Scientist: The starting design is an antibody Fv against an ArsR family transcriptional regulator from Anaerolineales.

The target sequence is: MTQIQNEYTTSAVVFQLLAHPYRLQILDELRRGDACVCHLQAVLGRTQAYVSQQLRILREADVVIDEKDGLNVYYRIVNPHILQLMEVLMGQAKPSRSVPACPCPRCTEEEVCCN

The starting Fv is: VH: EVQLVQSGAEVKKPGASVKVSCKASGYTITDYFIYWVRQAPGQGLEWIGEIDPYDGFTNFNEKFKSRATLTVDTSTSTAYLELSSLRSEDTAVYYCAREPGFGYWGQGTLVTVSS VL: DIQMTQSPSSLSASVGDRVTITCKASQNVGNLLAWFQQKPGKAPKGLIRSASILESGVPSRFSGSGSGTDFTLTISSLQPEDFATYYCQQSFHDPITFGQGTKVEIK

The predicted pose of the binder on its target:
Amino acid sequence: MTQIQNEYTTSAVVFQLLAHPYRLQILDELRRGDACVCHLQAVLGRTQAYVSQQLRILREADVVIDEKDGLNVYYRIVNPHILQLMEVLMGQAKPSRSVPACPCPRCTEEEVCCN
Amino acid sequence: EVQLVQSGAEVKKPGASVKVSCKASGYTITDYFIYWVRQAPGQGLEWIGEIDPYDGFTNFNEKFKSRATLTVDTSTSTAYLELSSLRSEDTAVYYCAREPGFGYWGQGTLVTVSS
Amino acid sequence: DIQMTQSPSSLSASVGDRVTITCKASQNVGNLLAWFQQKPGKAPKGLIRSASILESGVPSRFSGSGSGTDFTLTISSLQPEDFATYYCQQSFHDPITFGQGTKVEIK
């Protein structure tokens, strides 16, 4: 009973995380490649406070990890179920597209950010 | 035909509270952020805060954080700004606006604070 | 808070003129820069989002350019209905902040 309830609870959290349009957009961008907060801000058109809160929710649920690279923090999806569900629902990750100027080092080096 | 229709003008004394409504039509209110902005007579625009009606996320200009409350009643498709401990410098036209960007605006609600 | 400084604060122009308004951010705001038009007694109206994307229904004589700290709104051929106050706004840093406005008047 307890083990079965834990499986359903764990799976339900995954679906709850996916049931948010802006979290889906963040996850869709991250499955194209690791990204910093400013990259996600440019894609979503959102303030740092909002994007950071969504990333915290995803990190606390072990869906993403953050890695420091100098003074910048980059996020990566680490939950393979999220990647599989996103592919079933939305298809293959599309190639990176033109991203508005983002001040992070990985974006400023290439004009087209992170993918 | 997205419309944001705000409540009527208010006259308040210092120390009182005001609650401004913003009724949304032409779309599903939980799909988009609602922003609140004010404009004192003859002055520029000042951002008060934002709410994501989907999950209740709020973010405020620190200037207002202790006195402002943002809520949404999804059953009536209506967003609310409540501002407490009013001062004469809170006299302004208060606007709600909807994303993307600040692309759709309510007509404004004049709040006058005077002794 | 990020200061958004518009230049000029006001200008006079004739119908048909090319009008240029600049907006300078005190820190890099990426491309999260919007432009608004406001007529007296009316709510603001969105013109440009993300530095260069025209809002729906906005005439093609309006254009936006720039990134980082320096942004420009251009009206290629001023029309009678364009006499208004124009505001820029950044949404990259908290809090969201607006420029002080640029009033465009009939010459």
């Amino acid at each position: 009973m307890t083990q079965i309830q834990n499986e359903y609870t764990t799976s339900a959290v995954v679906f709850q995380l996916l049931a948010h349009p802006y979290r889906l957009q963040i996850l869709d961008e991250l499955r194209r490649g690791d990204a910093c907060v400013c990259h996600l801000q440019a894609v979503l058109g959102r303030t740092q406070a909002y994007v950071s809160q969504q990333l915290r929710i995803l990190r606390e649920a072990d869906v993403v990890i953050d890695e420091k690279d100098g003074l910048n923090v980059y996020y990566r999806i680490v939950n393979p179920h999220i990647l599989q569900l996103m592919e079933v629902l939305m298809g293959q990750a599309k190639p990176s597209r033109s991203v508005p100027a983002c001040p992070c080092p990985r974006c400023t080096e290439e004009e087209v950010c992170c993918n | 035909e997205v419309q944001l229709v705000q409540s009527g003008a208010e006259v308040k004394k210092p120390g009182a509270s005001v609650k401004v409504s913003c009724k949304a039509s032409g779309y599903t209110i939980t799909d988009y952020f609602i922003y609140w902005v004010r404009q004192a007579p003859g002055q520029g625009l000042e951002w008060i805060g934002e709410i994501d009606p989907y999950d209740g996320f709020t973010n405020f200009n620190e200037k207002f954080k202790s006195r402002a409350t943002l809520t949404v009643d999804t059953s009536t498709s209506t967003a609310y700004l409540e501002l407490s401990s009013l001062r004469s410098e809170d006299t302004a036209v208060y606007y709600c606006a909807r994303e993307p960007g600040f692309g759709y605006w309510g007509q404004g609600t004049l709040v006058t604070v005077s002794s | 808070d990020i200061q958004m400084t518009q230049s000029p604060s006001s200008l006079s122009a004739s119908v048909g003129d090319r009008v240029t308004i600049t907006c300078k951010a005190s820190q890099n705001v990426g491309n999260l820069l919007a432009w608004f038009q406001q007529k007296p007694g009316k709510a603001p109206k969105g013109l440009i989002r993300s530095a260069s994307i025209l809002e729906s229904g906005v005439p093609s004589r309006f254009s936006g350019s720039g990134s980082g700290t320096d942004f420009t709104l251009t009206i290629s051929s001023l029309q009678p209905e364009d006499f208004a106050t124009y505001y820029c706004q950044q949404s990259f840093h908290d809090p969201i902040t607006f420029g002080q406005g640029t009033k465009v008047e009939i010459k």

How does it sit on the target?

Colleague: All structures and binding changes here are computed predictions, not experimental observations. Numbering is sequential along each chain; binder residues carry VH or VL, and unlabelled ones belong to the target.

VH F33 lies against the target's Y22, R46 and Y50. VH E99 forms a salt bridge with R46 and a hydrogen bond with Y22, and VH Y35 also hydrogen-bonds to R46. In CDR-H2, VH Y54 and VH D55 meet the loop around H20, while VH D52 and VH F57 reach the helical Y50.

In CDR-L3, VL F92 covers C38, Q41 and P103, and VL D94 and VL I96 meet T47. From CDR-L1, VL L32 rests against Q41 and G45, and VL N28 against P103. This design is our initial template, the best so far, against which mutations are judged.

Scientist: Is the VH Y54N variant predicted to bind more tightly than the template?

Colleague: No, predicted binding is essentially unchanged. The tyrosine hydrogen-bonds to the backbone of A19 and lies across A19, H20 and P21, whereas asparagine only grazes H20. VL N28 also leaves P103, while VH E99 settles against Y22. The ring seems dispensable despite its contacts, but the template keeps it.

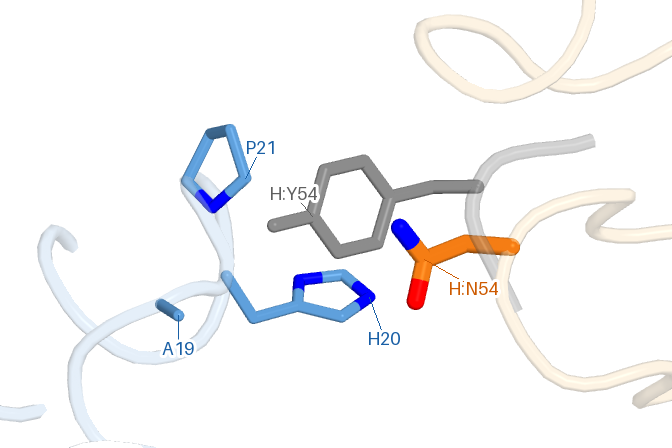
VH Y54N beside target A19, H20 and P21, with the old side chain gray, the new one orange and target residues blue. Here and below, any dashes link polar atoms that lie close in one sampled model; the text goes by what most predictions agree on, which may be fewer bonds.

Scientist: Do VH E99D and VL H93F together compromise binding?

Colleague: No, the pair is predicted to match the template and is not adopted. The shorter aspartate retains the salt bridge to R46 and the hydrogen bond to Y22, suggesting that the carboxylate matters more than its exact reach. VL H93 has no lasting contact, and phenylalanine just brushes Q48. VL L32 loses touch with G45.

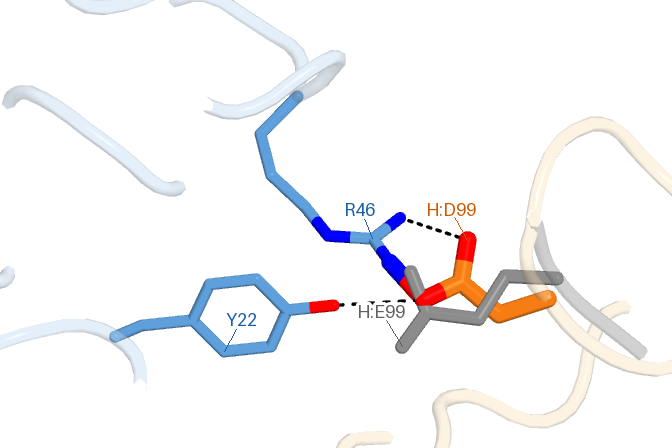
VH E99D with target Y22 and R46.

Scientist: Will VL F92E let the binder engage the target more strongly?

Colleague: No, far less strongly in the prediction. The phenylalanine lies against C38, Q41 and P103, with a backbone hydrogen bond to Q41. With glutamate, the complex cannot be placed reliably. Presumably a charge, costly to strip of water, is a poor substitute for a ring on this uncharged patch.

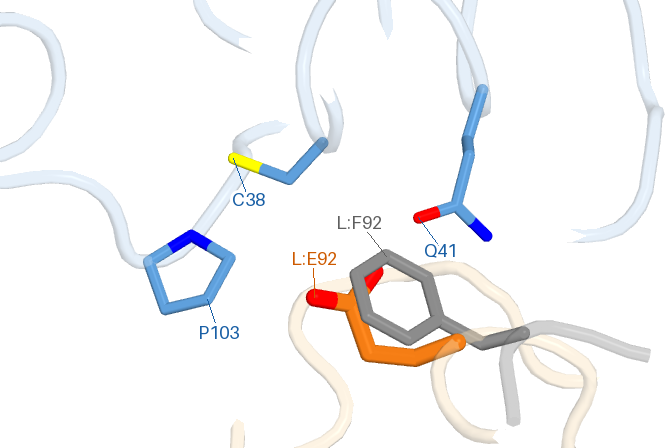
VL F92E with target C38, Q41 and P103.

Scientist: Does the VL D94K variant outperform the template?

Colleague: No, it is predicted to underperform badly. Aspartate hydrogen-bonds to T47 and the backbone of A49. The lysine design yields no trustworthy arrangement to inspect, but a long, positive side chain cannot accept hydrogen bonds as a carboxylate does, which may explain the loss.

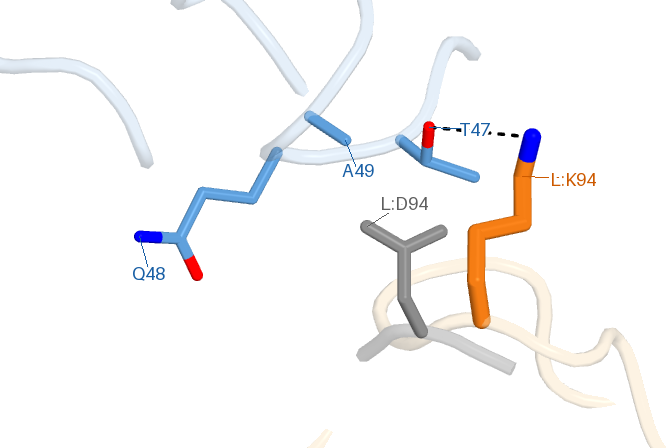
VL D94K with target T47, Q48 and A49.

Scientist: Does VH Y32W give tighter binding?

Colleague: No, computed binding stays about level. The tyrosine makes no consistent contact, and the larger tryptophan only skims Y22. Elsewhere, VL D94 loses its hydrogen bond to T47, so that bond alone appears not to be decisive. The template stands.

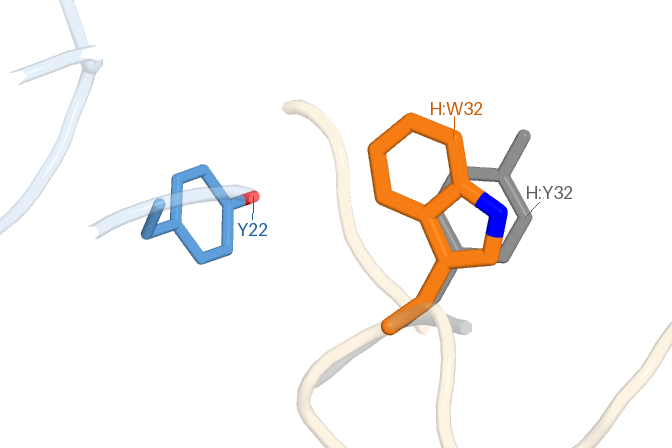
VH Y32W near target Y22.

Scientist: Does VH F57R compromise binding?

Colleague: Yes, the prediction is plainly weaker. Phenylalanine rests against Y50 and Q53. Arginine keeps Q53 but gives up Y50 and brings its positive charge close to the target's R56. The hydrogen bonds from VH Y35 to R46 and VL D94 to T47 also disappear. Lost aromatic packing and charge repulsion probably both contribute.

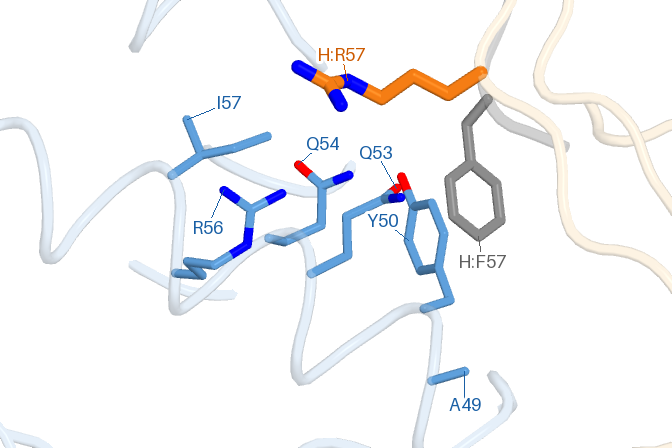
VH F57R with target Y50, Q53 and R56.

Scientist: Will VH N59A strengthen engagement?

Colleague: No, the binder is expected to engage about as strongly, so asparagine stays. It makes only glancing contact with T47 and A49, and alanine makes none that persists. There seems to be little to lose by trimming this side chain.

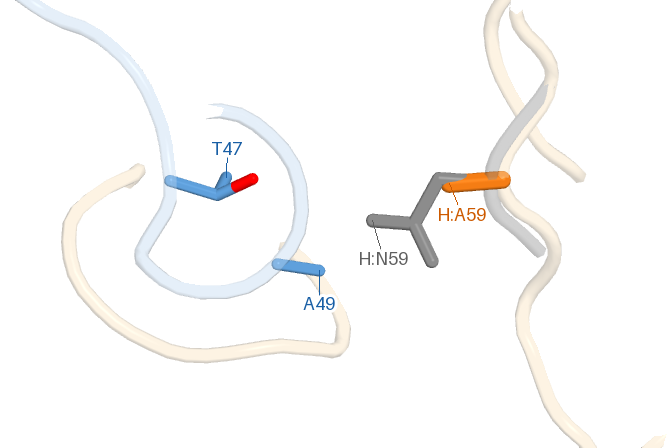
VH N59A near target T47 and A49.

Scientist: Does VH N59R combined with VL G30P outperform the template?

Colleague: No, it falls far short in the prediction, with no dependable binding geometry. In the template, VH N59 skirts T47 and A49, and VL G30 grazes A101. Arginine could crowd the interface, or proline could force CDR-L1 out of a shape that glycine allows. This design cannot tell us which mutation is responsible.

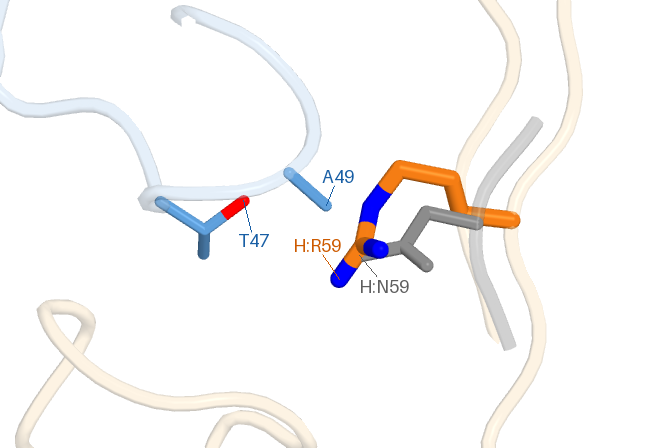
VH N59R with target T47 and A49.

Scientist: Does a design with VH F33L and VH D55Y bind more tightly?

Colleague: No, predicted binding is much weaker, and the position of the Fv becomes uncertain. Leucine replaces the flat ring that spans Y22, R46 and Y50, while tyrosine replaces a compact carboxylate that touches and hydrogen-bonds to H20. Either mutation could do the damage, or both could.

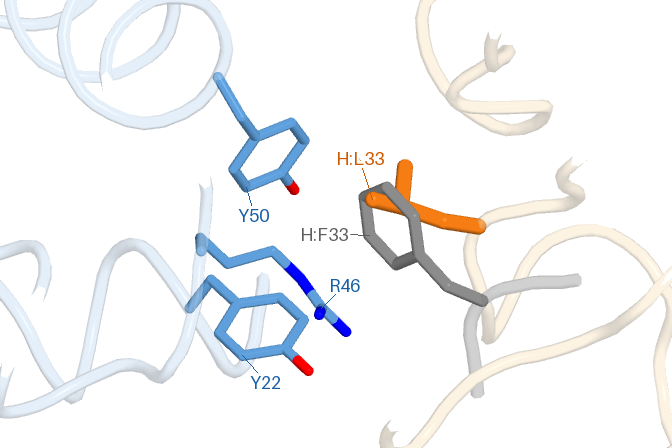
VH F33L with target Y22, R46 and Y50.

Scientist: Do VH F57Y and VL H93F together compromise binding?

Colleague: No, they are a predicted improvement, and both enter the template. VH Y57 preserves the ring contacts with Y50 and Q53, and VL F93 lies against Q48, where histidine had no stable contact. VL D94 nestles against T47, although VH D52 loses its hydrogen bond to Y50.

Broader packing may explain the gain, but neither mutation can take sole credit. VL H93F brought no predicted gain alongside VH E99D, and VH F57Y is not tested alone.

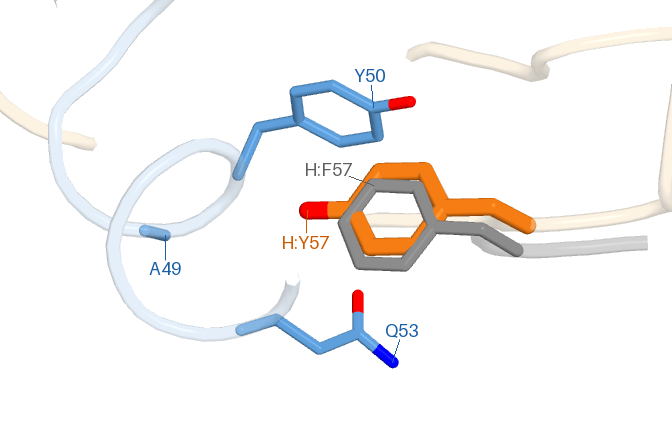
VH F57Y with target A49, Y50 and Q53.

Scientist: On that template, will VH N59I with VL F93Y engage the target more strongly?

Colleague: No, less strongly by the prediction, so both are dropped. Isoleucine reaches Y50, where asparagine merely brushed A49, and VL Y93 keeps the contact with Q48. VH D52 regains its hydrogen bond to Y50, while VL N28 loses P103. These contacts do not clearly explain the decline or assign it to either mutation.

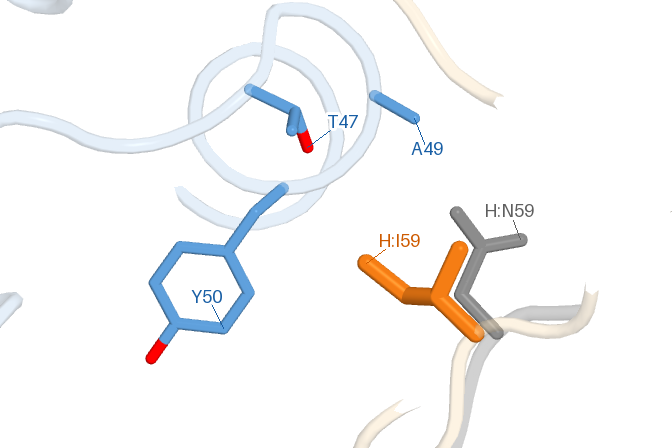
VH N59I with target T47, A49 and Y50.

Scientist: Does the VH D52Y variant outperform the template?

Colleague: Yes, it is predicted to outperform it and becomes the new template. The aspartate, which by now hydrogen-bonds to H20, gives way to a ring lying against Y22 and Y50. Neighboring VH D55 also gains a hydrogen bond to Y50. As this is a single mutation, the credit is clear. The likely reason is that the target's tyrosines offer broad surfaces that an aromatic side chain covers better than a small acid.

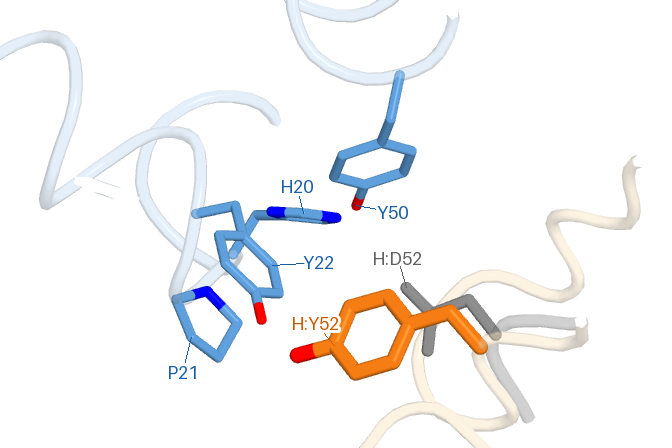
VH D52Y with target H20, P21, Y22 and Y50.

Scientist: Does VL G30L make binding tighter?

Colleague: No, modelled binding is essentially the same. Glycine has no persistent contact in this template, and leucine reaches C38 and C102. There is evidently room for a side chain, but the added contact brings no predicted benefit, so glycine remains.

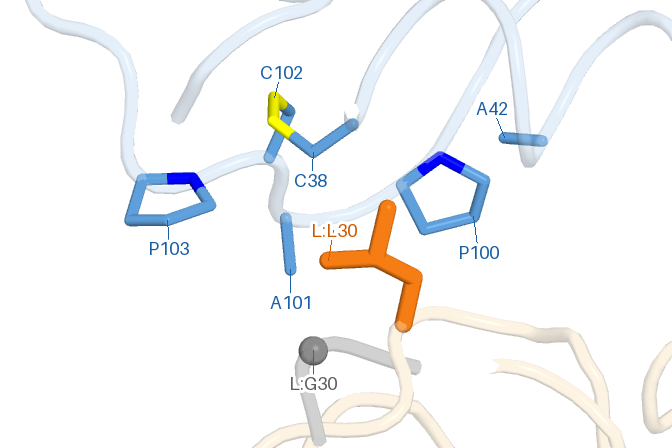
VL G30L with target C38, A101, C102 and P103.

Scientist: Does VL N28T compromise binding?

Colleague: No, it matches the template in the prediction and is left out. Although VL N28 touches P103 in the starting design, neither asparagine nor threonine holds a contact here. That fits a peripheral position where one small polar residue can replace another.

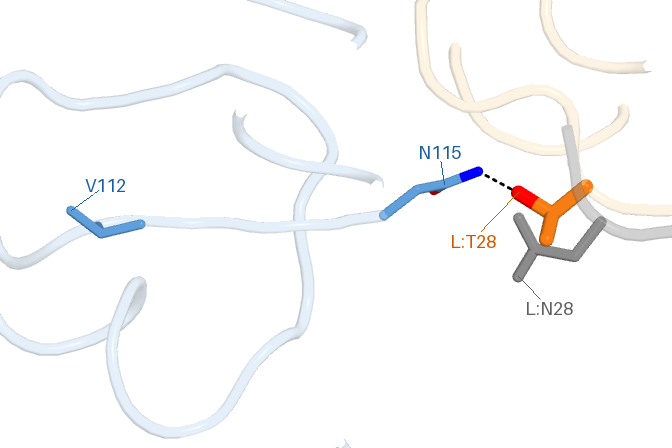
VL N28T with target V112 and N115.

Scientist: Will VL F92Y let the binder engage more strongly?

Colleague: No, about as strongly, according to the prediction. Both rings lie against C38 and Q41, and both residues make backbone hydrogen bonds with Q41 and Q48. The hydroxyl adds no new interaction, so phenylalanine stays. Set beside glutamate, this suggests that the site suits an uncharged ring.

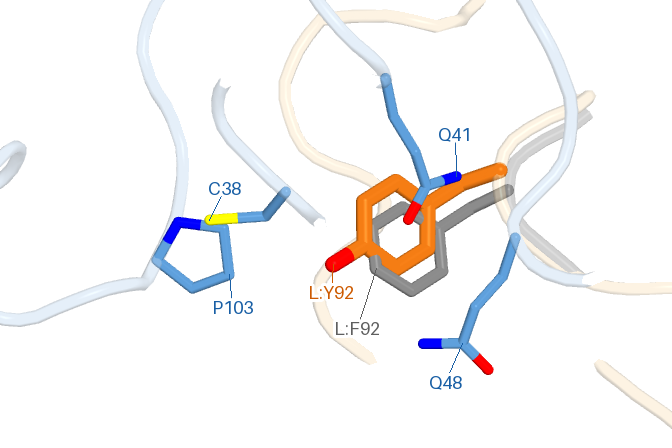
VL F92Y with target C38, Q41, Q48 and P103.

Scientist: Does the VL S91N variant outperform the template?

Colleague: No, they are predicted to perform alike. Serine lightly touches R46 and T47, and asparagine extends that faint contact to G45. Neither forms a hydrogen bond with the target, which may be why the swap matters little. Serine is retained.

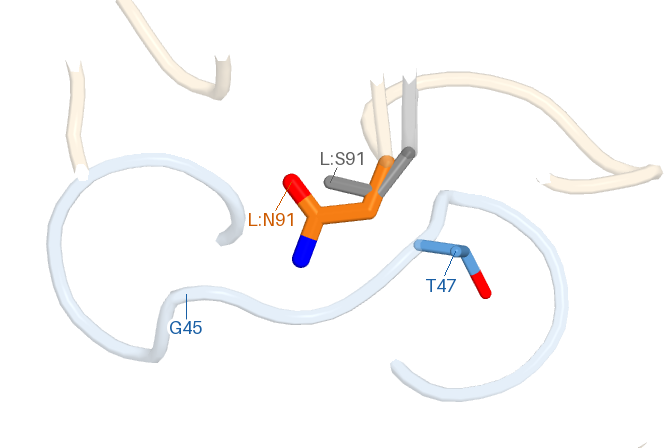
VL S91N with target G45 and T47.

Scientist: Does the VH T30H variant bind more tightly?

Colleague: Yes, it is predicted to bind more tightly and is carried forward. Neither threonine nor histidine maintains contact with the target, so the contacts do not explain the gain. An indirect effect on the shape of CDR-H1 is possible, but speculative.

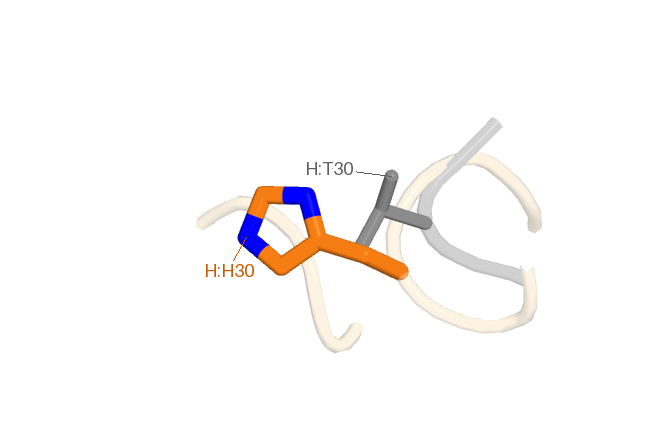
VH T30H, with no target residue close enough to be drawn.

Scientist: Which design is best overall?

Colleague: That last one, which carries VH T30H, VH D52Y, VH F57Y and VL H93F. It is predicted to bind far better than the starting design, with a confidently modelled interface.

Its sequence is: VH: EVQLVQSGAEVKKPGASVKVSCKASGYTIHDYFIYWVRQAPGQGLEWIGEIYPYDGYTNFNEKFKSRATLTVDTSTSTAYLELSSLRSEDTAVYYCAREPGFGYWGQGTLVTVSS VL: DIQMTQSPSSLSASVGDRVTITCKASQNVGNLLAWFQQKPGKAPKGLIRSASILESGVPSRFSGSGSGTDFTLTISSLQPEDFATYYCQQSFFDPITFGQGTKVEIK

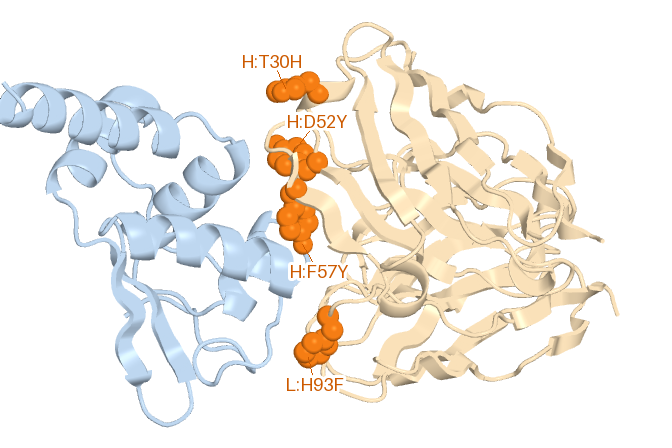
The whole final complex, with the target pale blue, the binder pale orange and side chains that differ from the start as orange spheres.

Scientist: What does this target want from a binder?

Colleague: The predictions favor aromatic cover over its Y22 and Y50, supplied by VH F33, VH Y52 and VH Y57. Polar partners surround those rings: an acid at VH 99 and VH Y35 for R46, and VH D55 for H20 and Y50. These recur in the models, though their individual contributions are not isolated.

In CDR-L3, the predictions favor phenylalanine or tyrosine at VL 92 against C38 and Q41, and aspartate at VL 94 for T47 and the A49 backbone. VL F93 against Q48 helps at least as part of a pair with VH Y57, and VH H30 is favored for unclear reasons. VH 32 and 54 and VL 28 and 91 tolerate the substitutions tried, as do VH 59 with alanine and VL 30 with leucine.

The predictions argue against glutamate at VL 92, lysine at VL 94 and arginine at VH 57, near the target's R56. Larger residues at VH 59, proline at VL 30, tyrosine at VL 93, leucine at VH 33 and tyrosine at VH 55 deserve caution, although each appears only in a paired mutation.